# Substitutions in a minibinder against isopentenyl-diphosphate Delta-isomerase

The binder covered a mixed surface on bacterial isopentenyl-diphosphate Delta-isomerase: a short helix with exposed nonpolar side chains, a loop bearing a tyrosine, an acidic loop, and strands carrying further acidic residues. The binder itself was a 63-residue chain with three helices.

Target sequence: MRRGPGNRPRASVGSLLVSEESVVLIDEEDRELGVGEKLAVHVSGQLHRAFSVFAFNPAGELLLQRRALGKYHSPGLWTNSACGHPRPGETTEAAAARRFREELGIDAGALREVGILRYRAELADLVENELDHLLVCEVSVDPDPDPDEVVEWRFVPVAELDAWIARARETEFTAWFPPAWEIVSPALPSSRA

Starting binder sequence: DEKLKKVIKKELADFKEGYEKRKDAFHKSKKEAEEILKKFPDPDKWTDEDFKEIRKFLGKFFR

Predicted structure:
């Protein structure tokens, strides 16, 4: 079906700004149902697509970030290397590479999906209701993070990370990181564990 | 719609409170944060377009 010329509005706010704030609505099988505005989707609790990146250095240590203190959600908590939401029309790998660069100032290595976390959490007036695609990659340089996104970062050996989660899961980590790590950790090559 | 507007009002108020406590934690975003807070002081006067602008700003601080 075609639309006539002359009456097409541009995107409701500059097109770049609208696309940055959109997420992909999905069913439980990750089939696309439509698009939604990010905050509205978190208010309504509609299921949407997300991703979390787990980046490792050559020594097999996981890059953790500590969320900046100005972040609205989970400020000052430790989490995986980067995370976010694919935009409409964006592959999960492309979205992950984009956010990795934006948050950490370096390029992700080749990204590979290793699992999915079905994640639902209620926080105040917001609901996170997501299929969280879990991706791994390698990095060989230290991050140069955006200080509005990341206040601190660490490369952490797996054994130390497991002990840290065991003692501080509910006080120092984002709600999604420990359950995501439970899926990613067994999927790693044994030489990294 | 009205539930979303209530959330936006609350979230900007919470953002303002956190910003006033920790201004030095904001770097590249500090100027925009101050502009948003100055531009939209009275939630009772916000238009639908104001809600969209505030919502976009708040979205930058999500996961």

At the start, the binder's first helix lay across target L39, A40 and V43 and continued past the target's L69–Y72 loop. Binder residues 27–29 met target P147 and D148, while the third helix and the tail reached from target E37–H42 to E130 and D132.

Each mutant was made from the best design so far, called the incumbent, and compared with it. All structures and effects described here were predicted by computation, and none was tested experimentally.

## 1. K3N

Binder K3, near the beginning of the first helix, rested against target V43. With asparagine in its place, predicted affinity was essentially unchanged, and the starting design remained the incumbent.

N3 only grazed V43, while binder K10 gained a contact with target D125. Either the lysine's contact was worth little or the new one made up for it.

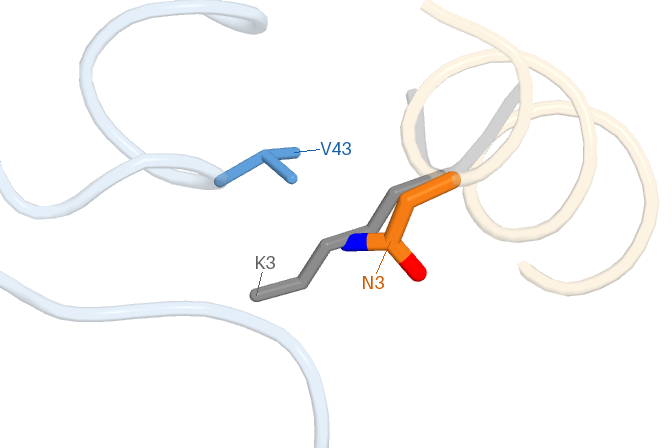
K3N beside target V43, with the old side chain in gray, the new one in orange and the target residue in blue. These views use one predicted model apiece and draw its polar contacts as dashes; the text goes by what most predictions agree on, which may be fewer bonds.

## 2. K3V and V7L

This mutant changed two residues a turn apart in the binder's first helix. Both had touched target V43, and V7 also met target D125. Computed binding went down, and neither substitution was kept.

The complex could not be modelled reliably, so no contacts were available to explain the drop. Since position 3 had tolerated asparagine, crowding by the larger L7 was plausible, but the two effects were not separated.

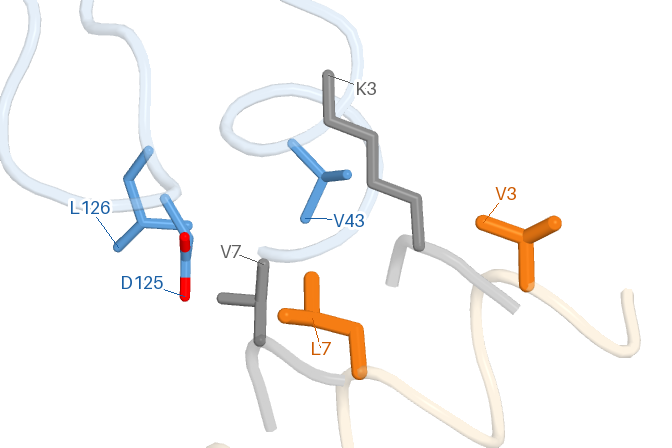
K3V and V7L with target V43, D125 and L126.

## 3. F62S

In the binder's tail, F62 nestled among target K38, L39, H42, Y72 and L126, and its backbone hydrogen-bonded to target K71. Serine decreased predicted affinity, so F62 stayed.

No dependable placement emerged for this mutant. A small polar side chain would probably leave the largely nonpolar patch uncovered.

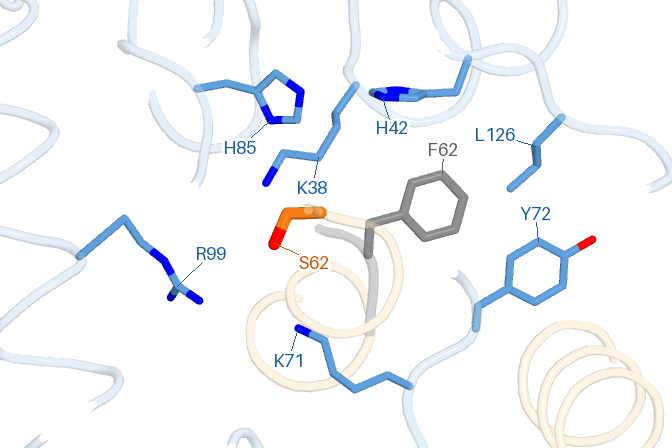
F62S among target residues including K38, H42, K71, Y72 and L126.

## 4. G18H

Binder G18, in the first helix, had no lasting contact with the target. Predicted affinity increased with histidine there, and the mutant became the incumbent.

H18 formed hydrogen bonds to the backbone of target L69, G70 and K71. Binder E11, D14 and A25 gained contacts with target L126, Y72 and L69, respectively, while binder F61 and F62 lost their backbone hydrogen bonds to target Y72 and K71. The likely benefit was a side chain that spanned the gap to the target loop. Replacing a flexible glycine may also have steadied the helix.

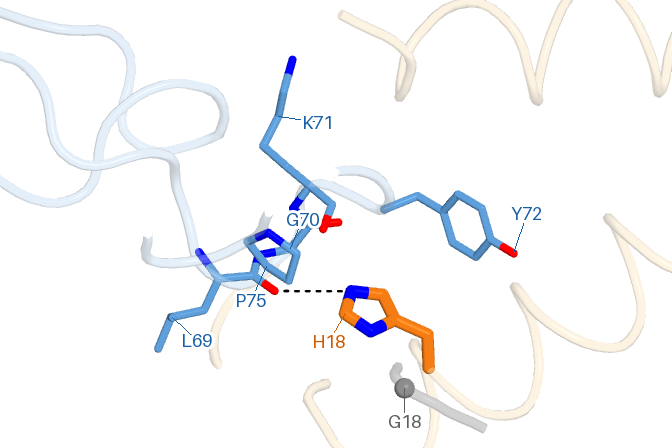
G18H beside target L69, G70, K71, Y72 and P75.

## 5. E35Q

E35 sat in the binder's second helix and did not consistently touch the target. Exchanging its acid for an amide left computed binding about level, and the incumbent was retained.

Q35 made no steady contact either, suggesting that the charge at this position mattered little to the interface.

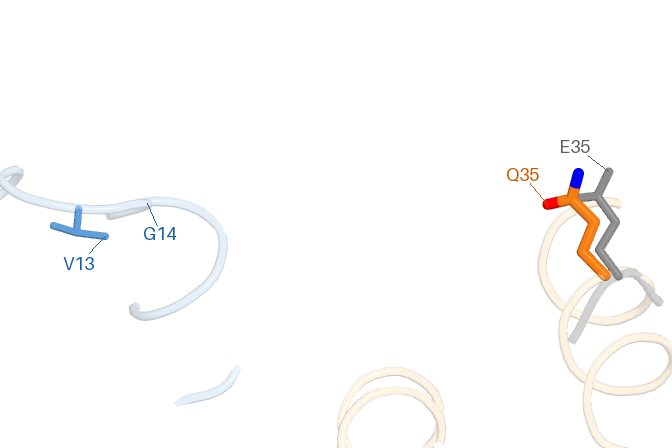
E35Q shown with target V13 and G14.

## 6. E35L

The same glutamate, outside the binder's contact surface, was replaced with nonpolar leucine. Predicted affinity showed no clear change, so E35 was kept.

L35 did not engage the target. Elsewhere, binder E11 lost its contact with target L126, and binder H18 lost its hydrogen bond to target K71, apparently at little cost. Acidic, neutral polar and nonpolar side chains had all served about equally at position 35.

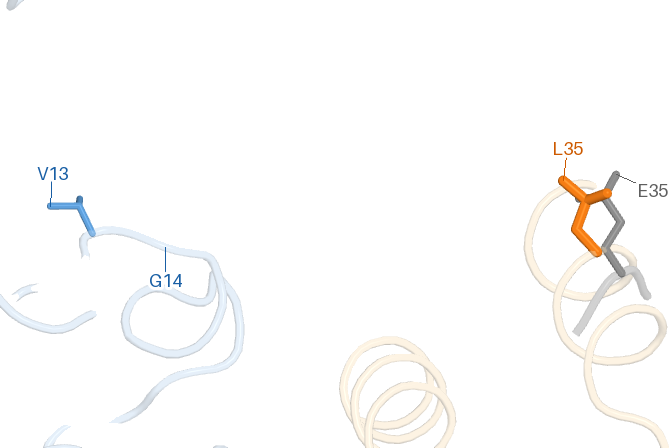
E35L shown with target V13 and G14.

## 7. H18R

Arginine replaced binder H18, which had hydrogen-bonded to the backbone of target L69, G70 and K71. Computed binding held steady, and histidine remained in the incumbent.

R18 leaned on target Y72 instead. Binder F61 regained its backbone hydrogen bond with Y72, while binder E11 and D14 lost their packing against target L126 and Y72. Histidine's particular hydrogen bonds therefore seemed replaceable. Unlike glycine, both residues could reach the loop and support a helix, which may have been what counted.

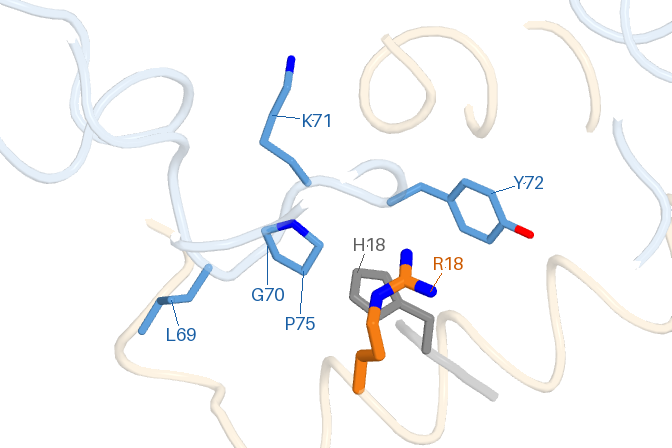
H18R next to target L69–Y72 and P75.

## 8. V7W and K28Y

Binder V7 lay against target V43 and D125. Binder K28, in the loop after the first helix, hydrogen-bonded through its backbone to target D148. With aromatic residues at both positions, predicted affinity decreased sharply, and the pair was discarded.

The mutant's binding geometry was too uncertain to interpret. Both mutants that enlarged residue 7 had fared worse, hinting at limited room there, although each carried a second substitution that could have been responsible.

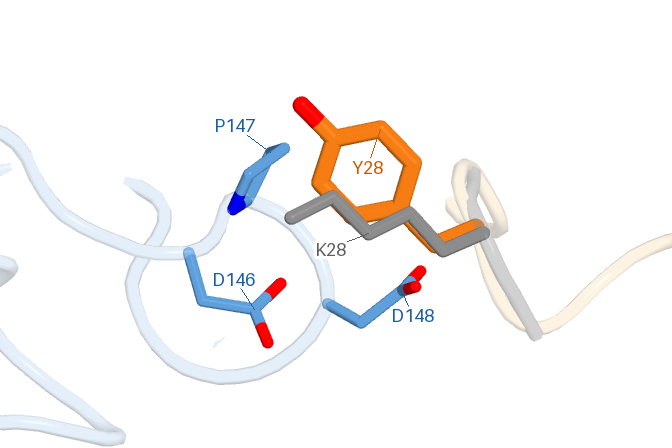
K28Y near target D146, P147 and D148.

## 9. D14P

Midway along the binder's first helix, D14 touched target Y72. Computed binding went down with proline, and the incumbent stood.

No trustworthy model of the complex was obtained. Proline lacks the amide hydrogen needed for helical hydrogen bonding, so it probably distorted a helix that carried many of the interface residues.

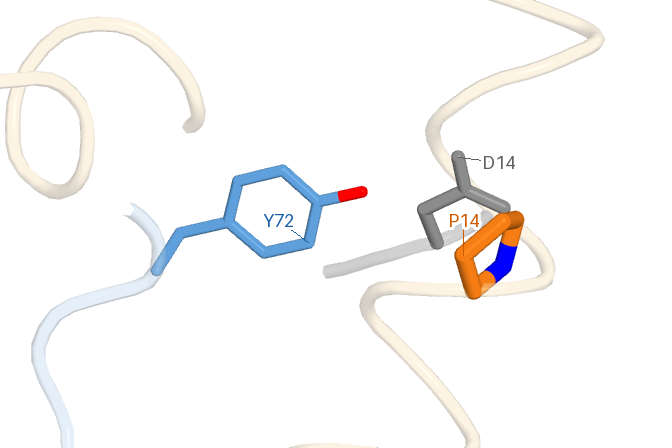
D14P beside target Y72.

## 10. R55M

Binder R55, in the third helix, contacted target E37 and L39 and formed a salt bridge with E37. Methionine increased predicted affinity and was carried forward.

M55 kept both packing contacts without the salt bridge. Exposed ion pairs often contribute little because water competes for both partners, and a nonpolar side chain may have been a better neighbor for L39.

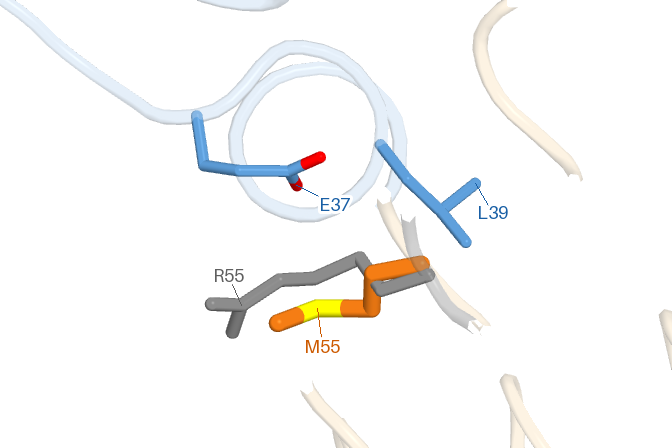
R55M with target E37 and L39.

## 11. K10I and F61M

In the binder's first helix, K10 rested on target D125. In its third helix, F61 only brushed target G70, K71, Y72 and H73. Computed binding went down steeply for the double mutant, and both substitutions were dropped.

Without a reliable bound structure, the cause stayed open. Isoleucine removed a positive charge beside an acidic target residue, and methionine removed a ring that might have supported the binder's own fold. Either could have contributed.

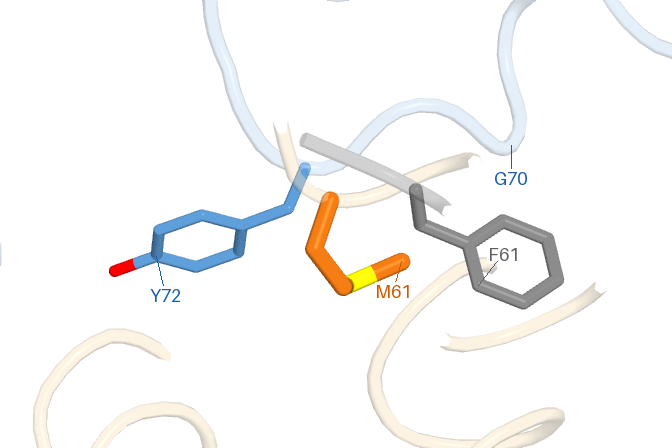
F61M near target G70 and Y72.

## 12. D14L and F62L

Leucine replaced both binder D14, which touched target Y72, and binder F62, which lay against target K38, L39, H42 and L126. The result was a large increase in predicted affinity, making this mutant the incumbent.

L62 kept the contacts with K38, L39 and H42, whereas L14 had no steady partner. Binder K56 gained a contact with target E21, and the backbone of binder R63 hydrogen-bonded to target H85. Binder H18 lost its bond to target K71.

These modest shifts did not explain so large a gain. Leucine may have fitted the patch around position 62 better, and it favors a helix more than aspartate does at position 14, but neither substitution was tried alone.

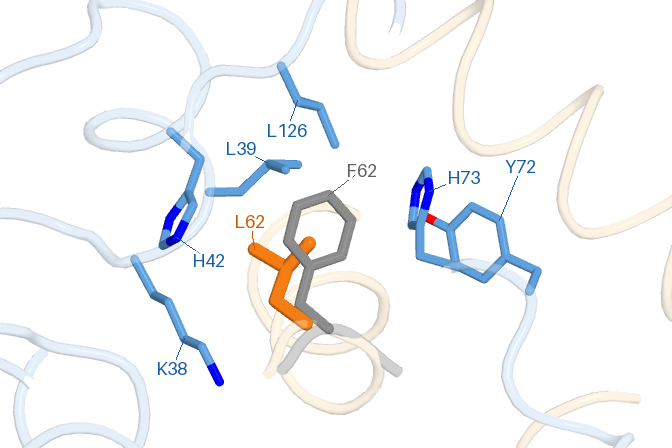
F62L among target K38, L39, H42, Y72, H73 and L126.

## 13. H27Y and M55A

Binder H27, a loop residue, sat against target P147 and made a backbone hydrogen bond to target D148. Binder M55 contacted target E37 and L39. Computed binding went up, and both substitutions entered the incumbent.

Y27 preserved both of histidine's interactions, while A55 touched only L39. Binder L14 now reached target Y72, and binder H18 lay against target K71 and recovered its hydrogen bond there. Tyrosine might have covered the proline ring better, and alanine might have stabilized the third helix, but the gain could be assigned only to the pair.

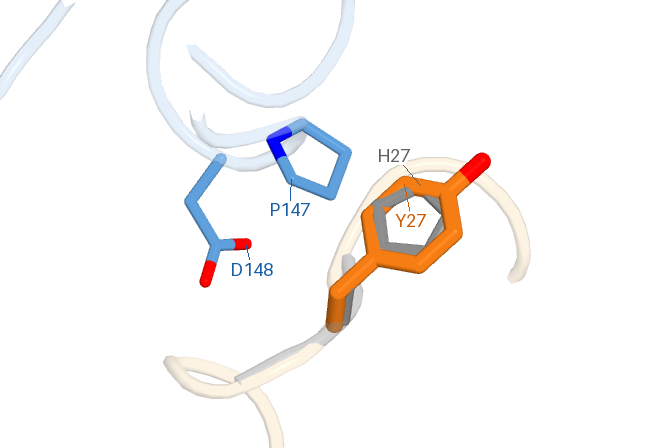
H27Y beside target P147 and D148.

## 14. I8K and R63M

I8, in the binder's first helix, made only glancing contact with target L39. The binder's terminal R63 was far more engaged with the target: it hydrogen-bonded to S52 and the backbone of F51, lay against C83 and W176, and formed salt bridges with E130 and D132. Predicted affinity decreased greatly, and the mutant was set aside.

The binder was modelled in a different position. K8 formed a salt bridge with target E37, while M63 lay against target L39 and H42 and made a backbone hydrogen bond to target R67. Loss of the arginine's polar network was the likelier cause, though the new charge at position 8 could also have driven the shift.

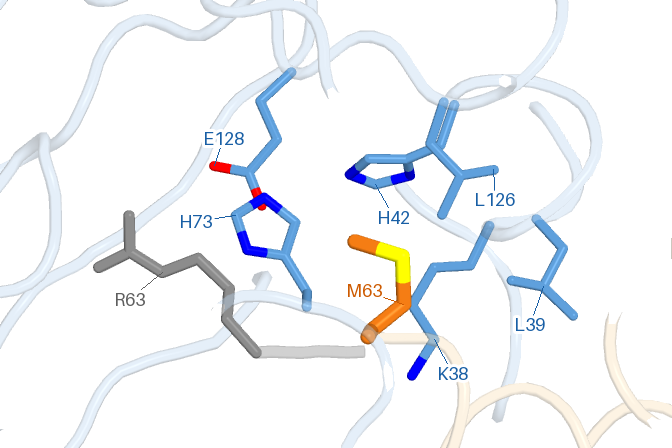
R63M with the old binder laid onto the new pose, near target K38, L39, H42, H73, L126 and E128.

## 15. E11D and A55S

Binder E11, in the first helix, hydrogen-bonded to target Y72 and H73 and packed against Y72 and L126. Binder A55 touched target L39. Together the substitutions sent computed binding down, leaving the incumbent in place.

D11 still touched Y72 but lost both hydrogen bonds, and its negative charge lay close to that of target D125. S55 exchanged the L39 contact for a hydrogen bond to target E37. Binder L14 and H18 also lost contacts with target Y72 and P75, respectively. The shorter acid probably could not reach its partners, and serine may have suited L39 poorly. Their separate costs were unknown.

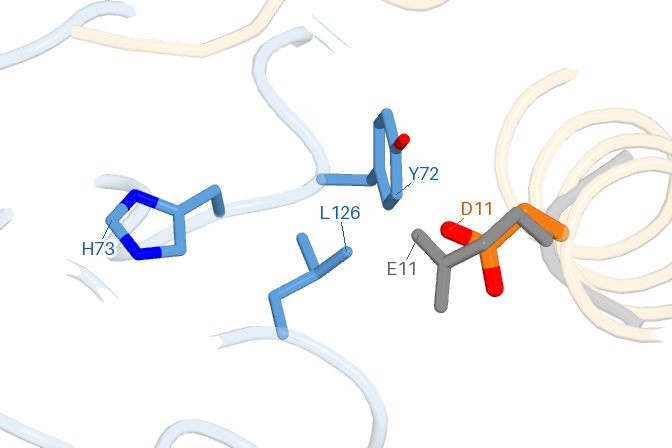
E11D with target Y72, H73 and L126.

## The best design and what the predictions favored

Mutant 13 was the best design overall, with predicted affinity far above that of the start. It carried D14L, G18H, H27Y, R55A and F62L.

Final binder sequence: DEKLKKVIKKELALFKEHYEKRKDAFYKSKKEAEEILKKFPDPDKWTDEDFKEIAKFLGKFLR

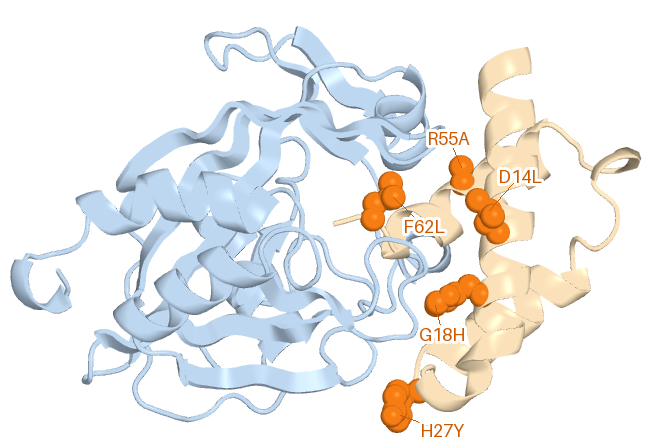
The whole final complex, with the target in pale blue, the binder in pale orange and the side chains that differ from the start as orange spheres.

Along the target's L69–H73 loop, the predictions favored an unbroken binder helix with a side chain at position 18 long enough to reach across, either histidine or arginine. The best design paired this with glutamate at 11 for hydrogen bonding and leucine at 14. Against the target's K38–V43 helix, they favored nonpolar binder residues: leucine at 62, methionine or alanine at 55, and a compact valine at 7.

At the target's acidic sites, the favored design kept binder R63 beside target E130 and D132, and binder K10 beside target D125. The backbone of binder residues 27–29 held target D148, with binder Y27 against target P147. Binder position 35 tolerated both replacements tried, and position 3 accepted asparagine.

The clearest things to avoid in the binder were proline at 14 and serine at 62. On the less certain evidence of paired substitutions, the predictions also disfavored more bulk at 7, a shorter acid at 11, serine at 55, and the loss of K10, F61 or R63.